Mutating a minibinder against a bacterial phosphotransferase

The target, a phosphotransferase sequence from Gammaproteobacteria, is: MCLLEAVLAWDEQTIRCTTDSHRDPRNPLRSDERLSALHLCEYGAQAMAVHGGLLARLEHGGTAAPGMLAALREVEFAVERIDDIEGPLTVVAHKKIVGPTGWLYEFEVAAGARWLARGRVSVIRP

The starting binder, 64 residues long, is: NEKPVIDLKKEYEEQEKKYEEEYQKAAEKKKEIADKFDKGMNLEEKLAALAQIIAFFFSLFASN

This is the structural model for those sequences.
Amino acid sequence: MCLLEAVLAWDEQTIRCTTDSHRDPRNPLRSDERLSALHLCEYGAQAMAVHGGLLARLEHGGTAAPGMLAALREVEFAVERIDDIEGPLTVVAHKKIVGPTGWLYEFEVAAGARWLARGRVSVIRP
Amino acid sequence: NEKPVIDLKKEYEEQEKKYEEEYQKAAEKKKEIADKFDKGMNLEEKLAALAQIIAFFFSLFASN
């Protein structure tokens, strides 16, 4: 299930995605017709995964090596639920640290100028 | 007005159909974790539980 609908821009360090999936009543993550803001962490993680796949395509036209999400750190939410937020979400992920065994991204989610969530996502390679 | 660089719905359409059952099972677990927020589980515990499930989903996306 891809929560993101489109990439608007990207480069070697950053990806910016957009989506209206938070307002879709068929979103499988809804419980009691609500979509918890906690799921914004997955929006951020998916942006990171898409960015990793794009970077791999640049190198050899191949696929990204498998990775494991190791941790979610410094996560902050401005809201408790997102199903009722008007307009598309913008999800931005920034690559911060790259090492032989993993990397670190920071992500942000907003609706227009309205900040909704941010955090750090670390990934390790098996 | 703004045209996207990449249409992710089209990009991952076949993968979503191929792994529909796995995605649905993962979604149920994620909902259970979110619902436990109302039952005294602290944020750190919830994030740790989500990271395990997101890692599974992330692996499927990274292989595309």

The binder has a short strand and two helices. Its strand pairs with the target's backbone at V7. Its first helix runs past the target's N-terminus to the loop at P28 to S31, and its second lies on a largely nonpolar surface that includes target L38, M48, L72 and V123. All structures and binding effects here come from computation, not measurement. Each design is built from, and compared with, the best design so far.

The Q24A, K31P, I33V variant is predicted to lose much of its affinity. No reliable pose emerges. All three positions lie in the first helix, where K31 rested on target L29. Proline lacks a backbone NH and may disrupt that helix.

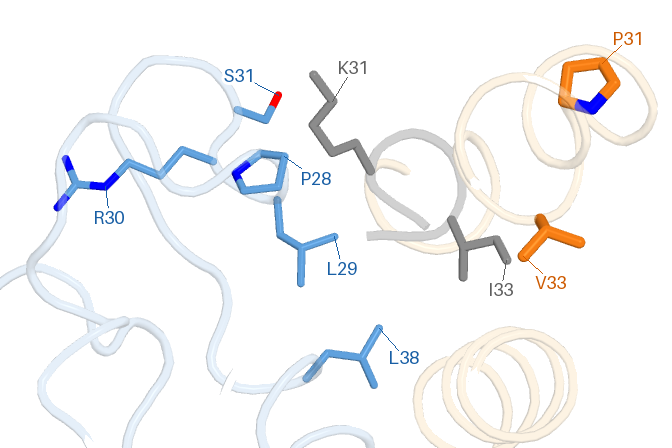
K31P and I33V, laid onto the earlier pose near target P28 to S31 and L38, with old side chains gray, new ones orange and target residues blue. Each close-up shows one of several predicted models, with close polar atoms joined by dashes; the description keeps to bonds found in a majority of the models.

The E11G and F61H substitutions reduce predicted affinity. Glycine removes the first helix's salt bridge to target R57. In the second helix, H61 hydrogen-bonds to the backbone of target M1 but loses the phenylalanine's packing on M1 and C2. The new bond apparently does not cover these losses.

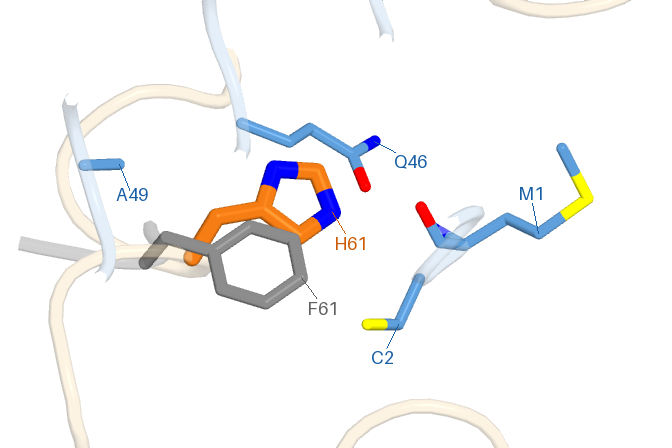
F61H beside target M1, C2, Q46 and A49.

The sequence containing K30M, K31R and D38E is predicted to bind far more tightly. In the first helix, M30 gives up a salt bridge to target E42 but still packs against it and L29. R31 adds a hydrogen bond to the backbone of target P28, while E38 makes no lasting contact. Nonpolar packing beside a long hydrogen-bond donor may suit this loop. All three mutations are carried forward.

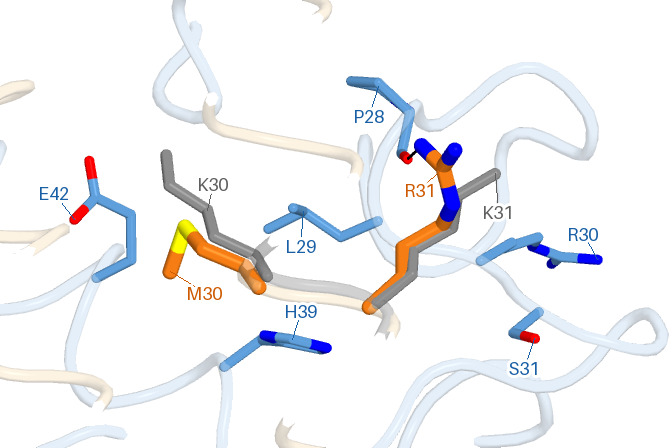
K31R and K30M with target P28 to S31, H39 and E42.

The E16W and L47F mutations severely compromise predicted affinity. W16 still covers target M1 and C2 and reaches Q46, but loses the glutamate's hydrogen bond to the C2 backbone. In the second helix, L47 sat against target L72 and V75, whereas F47 only grazes L72. The ring may fit this patch poorly.

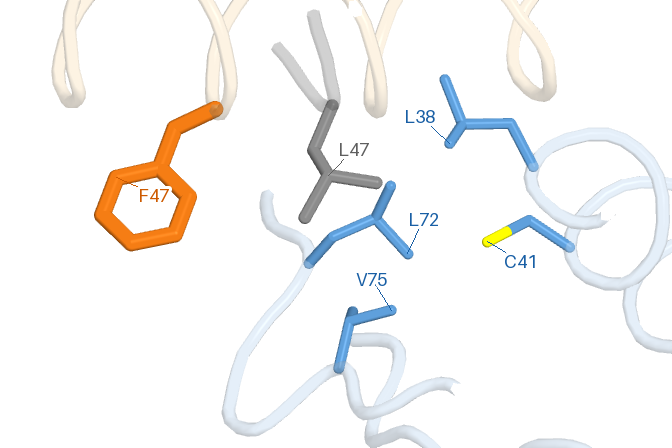
L47F near target L38, C41, L72 and V75.

The prediction for Y12F with E16F is strongly affinity-reducing. Residue 12, in the first helix, moves from target C2 and V50 to R57. F16 stays on target M1 and C2 without the hydrogen bond. Binder A51 and A55 also lose contacts, suggesting a disturbance that extends to the second helix.

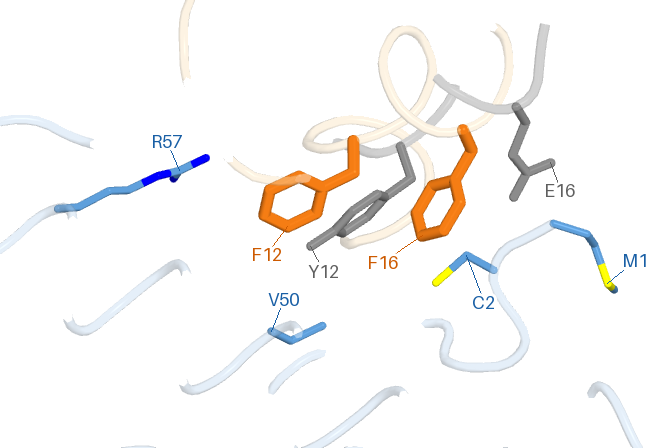
E16F and Y12F with target M1, C2, V50 and R57.

For the modelled complex, E16Q with R31W is a sharply affinity-reducing change. The binder cannot be placed with confidence, so contacts offer no explanation. Tryptophan may be a poor substitute for the flexible arginine that reached the backbone of target P28.

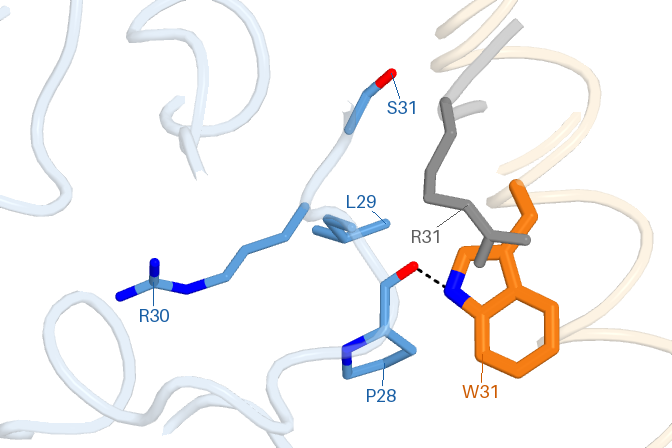
R31W at the target loop from P28 to S31.

The E16I, K46V variant gains predicted affinity. I16 packs on target M1 and C2 without the hydrogen bond, and V46, in the second helix, settles onto target L38, which lysine only brushed. Binder Y23 also gains contacts with target M1 and P28. Both mutations put compact hydrocarbon in place of charge beside nonpolar residues, a plausible benefit, and both are kept.

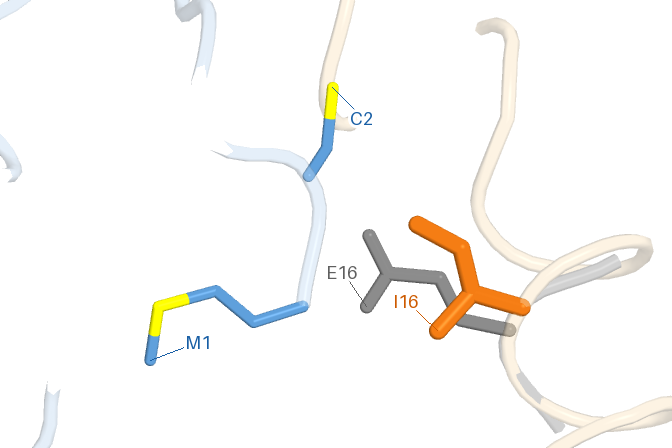
E16I against target M1 and C2.

The L43I and A62F substitutions, at opposite ends of the second helix, lower computed affinity. Residue 43 remains marginal to the interface. F62 keeps target A49 but loses P66, and binder F58 and F61 shed contacts, so the added ring may displace its neighbors.

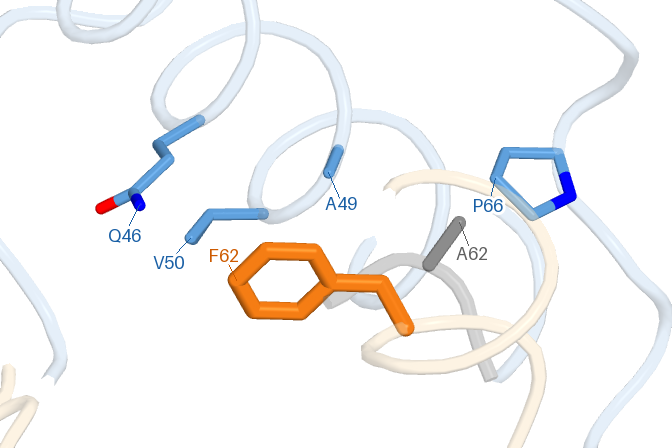
A62F near target Q46, A49, V50 and P66.

The sequence containing I16V, A27S and R31E is expected to bind much more loosely. The shorter V16 no longer reaches target C2, while S27 stays on target P28. E31 shifts to target S31, and its carboxylate cannot donate the hydrogen bond that arginine gave the P28 backbone. Either loss could contribute.

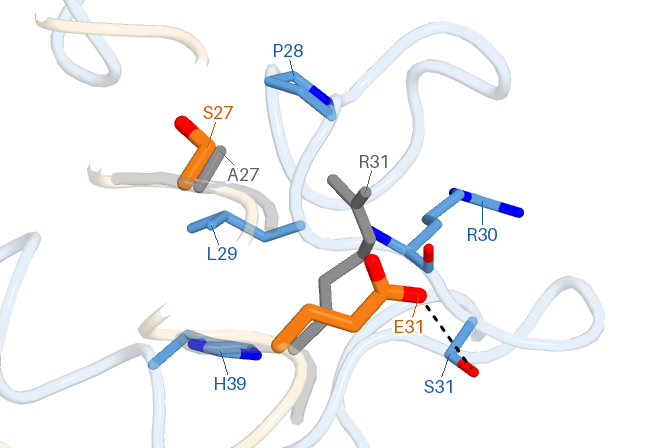
R31E and A27S with target P28 to S31 and H39.

The L8I, Q24E and L43N mutations compromise modelled affinity. At the start of the first helix, I8 keeps leucine's contacts with target L4 to V7 and V50, and adds C17. E24 and N43 lose only faint contacts, but binder Y23 loses its hydrogen bond to target M1 and its packing on P28. The local contacts do not readily explain the decline.

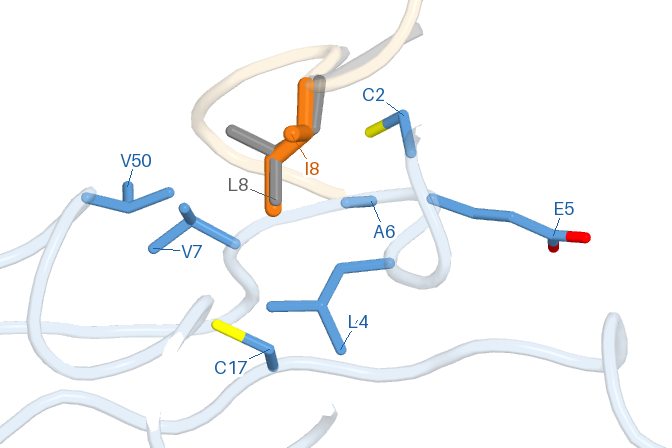
L8I among target C2, L4 to V7, C17 and V50.

The prediction for L8K with L47V is markedly affinity-reducing. V47 still touches target L72 and V75. K8, however, retains only target V50, losing the packing along L4 to V7 and the backbone hydrogen bond to E5. A charge probably sits badly in this mostly nonpolar pocket.

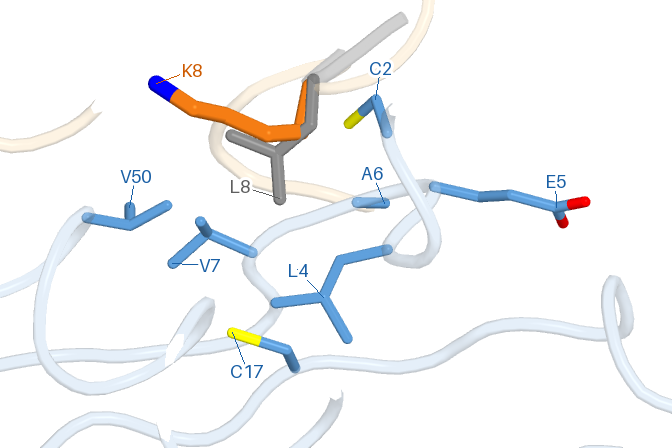
L8K among target C2, L4 to V7, C17 and V50.

For the predicted complex, A34L, L50R and F61M together make a severely affinity-reducing change. No dependable pose is found. Binder L50 had packed on target L38 and C41, an unlikely home for arginine, though the larger residue 34 or the missing ring at 61 could also matter.

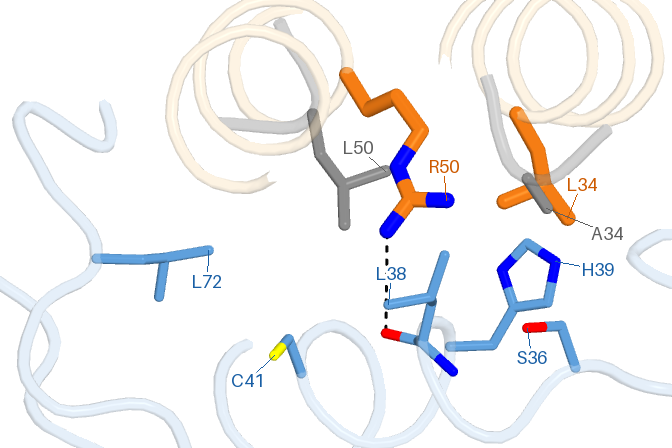
L50R and A34L near target S36, L38, H39, C41 and L72.

The L47I, I54V variant suffers a large loss of predicted affinity. I47 keeps target L72 and V75, but V54, in the middle of the second helix, leaves target C41 and E42 for A45. Binder L50 also loses target C41. Valine may be too short to fill this part of the interface.

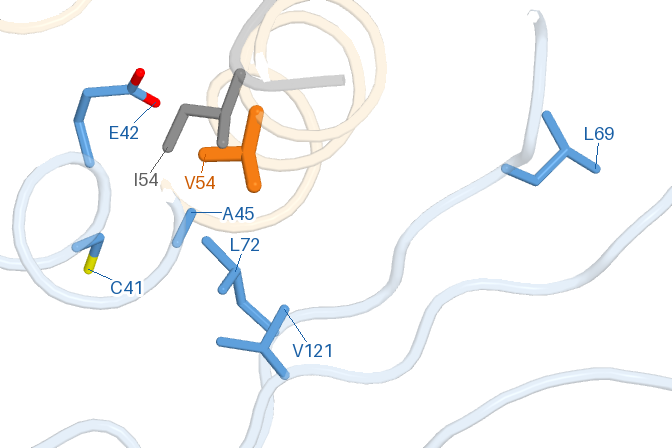
I54V with target C41, E42, A45, L69, L72 and V121.

The E38G and L47H substitutions greatly reduce computed affinity. E38, late in the first helix, forms a salt bridge with target R34 in the best design so far, and glycine removes it. H47 keeps target V75 but loses L72. Every replacement of L47 has accompanied a large loss, which suggests a preference for leucine's shape, although none was tested alone.

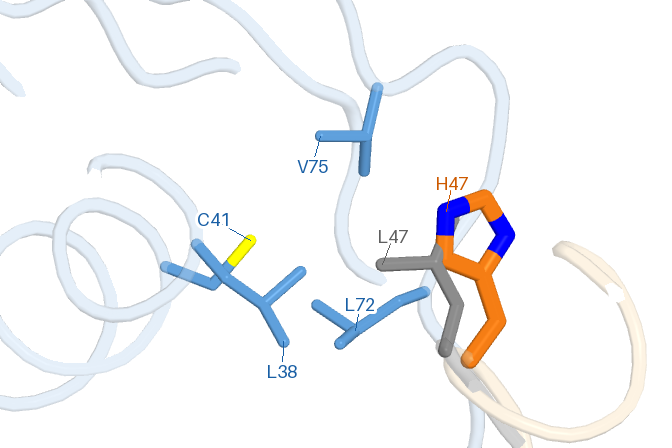
L47H near target L38, C41, L72 and V75.

The sequence containing F58W and S63E is predicted to bind more loosely. W58 retains target M48, A49 and V123, trading L69 for A64 and W103, while E63 loses a faint contact with target P66. Binder A62 leaves target A49, so the larger ring may shift the end of the second helix.

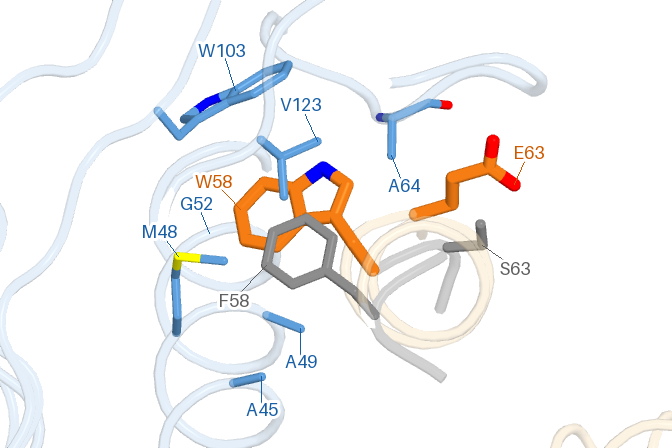
F58W and S63E with target M48, A49, A64, W103 and V123.

The E11F and L50E mutations compromise predicted affinity. F11 lies against target R57 but cannot form the salt bridge. E50 keeps target L38 and exchanges C41 for L72, putting a carboxylate between leucines. Both the lost ion pair and the poorly matched charge are plausible costs.

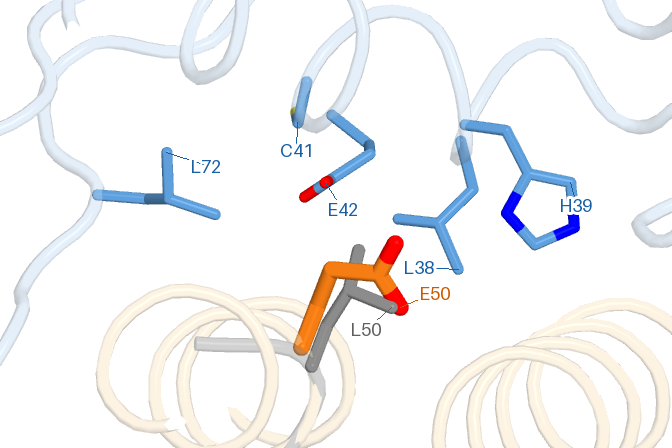
L50E with target L38, H39, C41, E42 and L72.

The prediction for F57T with F58Y is affinity-enhancing. In the second helix, T57 hydrogen-bonds to target E42, where phenylalanine merely packed. Y58 loses target L69 but stays on M48, A49 and V123, and binder M30, A55 and F61 gain contacts. A hydroxyl plausibly suits the carboxylate better than a ring does. The pair is carried forward.

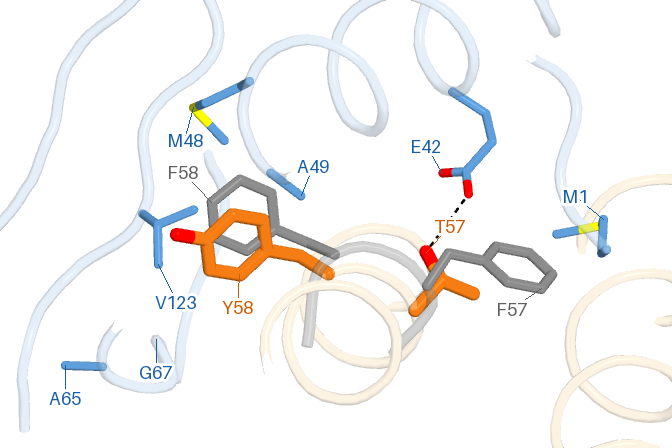
F58Y and F57T with target M1, E42, M48, A49 and V123.

For the modelled complex, D35E with A62L is roughly an affinity-neutral change. E35, in the first helix, preserves the hydrogen bond to target S31, and L62 packs on target A49 and P66. Gains and losses elsewhere appear to cancel, and the pair is not adopted.

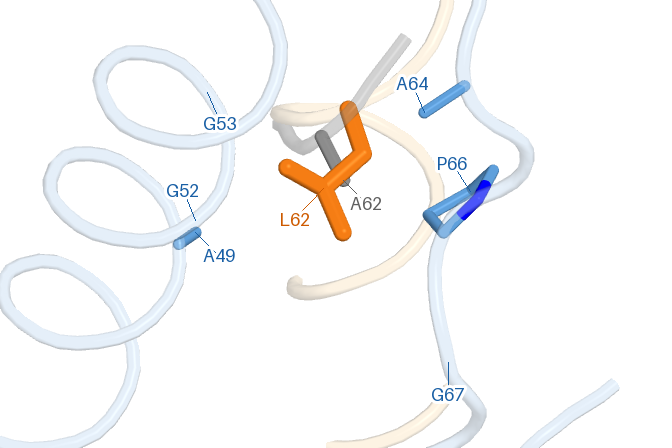
A62L near target A49, A64, P66 and G67.

The L8M, D35E variant loses a great deal of predicted affinity. E35 again bonds to target S31, and M8 keeps leucine's contacts while adding target C2. However, binder E2 loses its salt bridge to target R16, P4 leaves target A6, and V5 loses its backbone bond to target V7. Since D35E appeared in a neutral design, suspicion falls on methionine unsettling the strand.

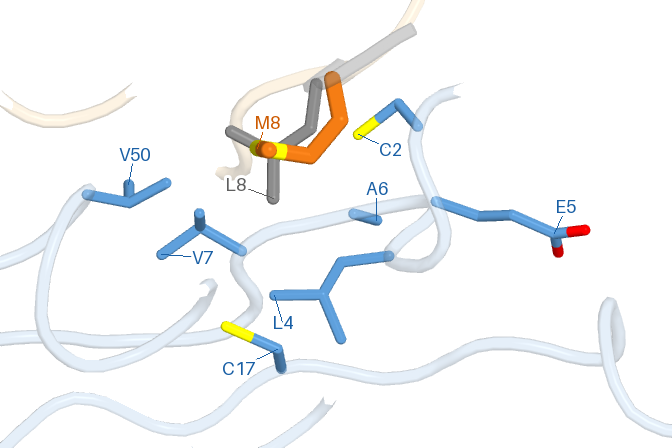
L8M among target C2, L4 to V7, C17 and V50.

The best design overall adds E16I, K30M, K31R, D38E, K46V, F57T and F58Y to the starting binder. It has a confidently modelled interface and is predicted to bind far better than the start. Its sequence is: NEKPVIDLKKEYEEQIKKYEEEYQKAAEKMREIADKFEKGMNLEEVLAALAQIIAFTYSLFASN

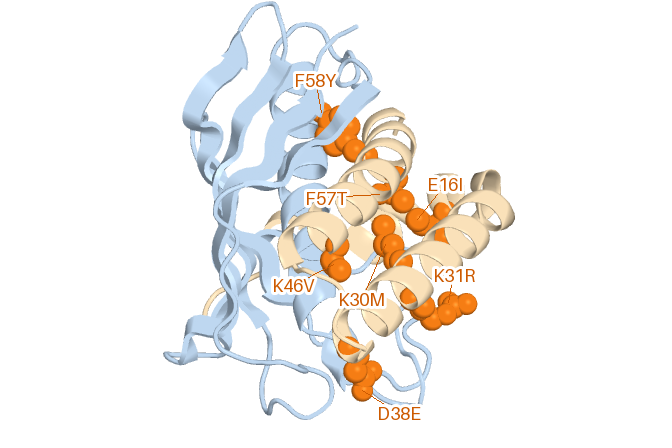
The final complex, with the target pale blue, the binder pale orange and the side chains that differ from the start as orange spheres.

Because mutations came in groups, preferences at single positions remain inferences. The predictions favor a binder strand paired with target V7 through V5 and I6, followed by leucine at 8. Along the first helix they favor isoleucine at 16 on target M1 and C2, methionine at 30 on target L29, and arginine at 31 reaching the target P28 backbone. Binder E2, E11 and E38 pair with target R16, R57 and R34, respectively, and an acid at 35 bonds to target S31.

On the second helix, the predictions favor aliphatic V46, L47, L50 and I54 over the target patch of L38, C41, L72 and V75. They also favor threonine at 57 for target E42, tyrosine at 58 on target M48, A49 and V123, and phenylalanine at 61 by target C2 and Q46. They disfavor designs with charge at binder positions 8 or 50, rings at 16 or 47, tryptophan at 58, a shorter side chain at 54, or proline or glycine within the first helix.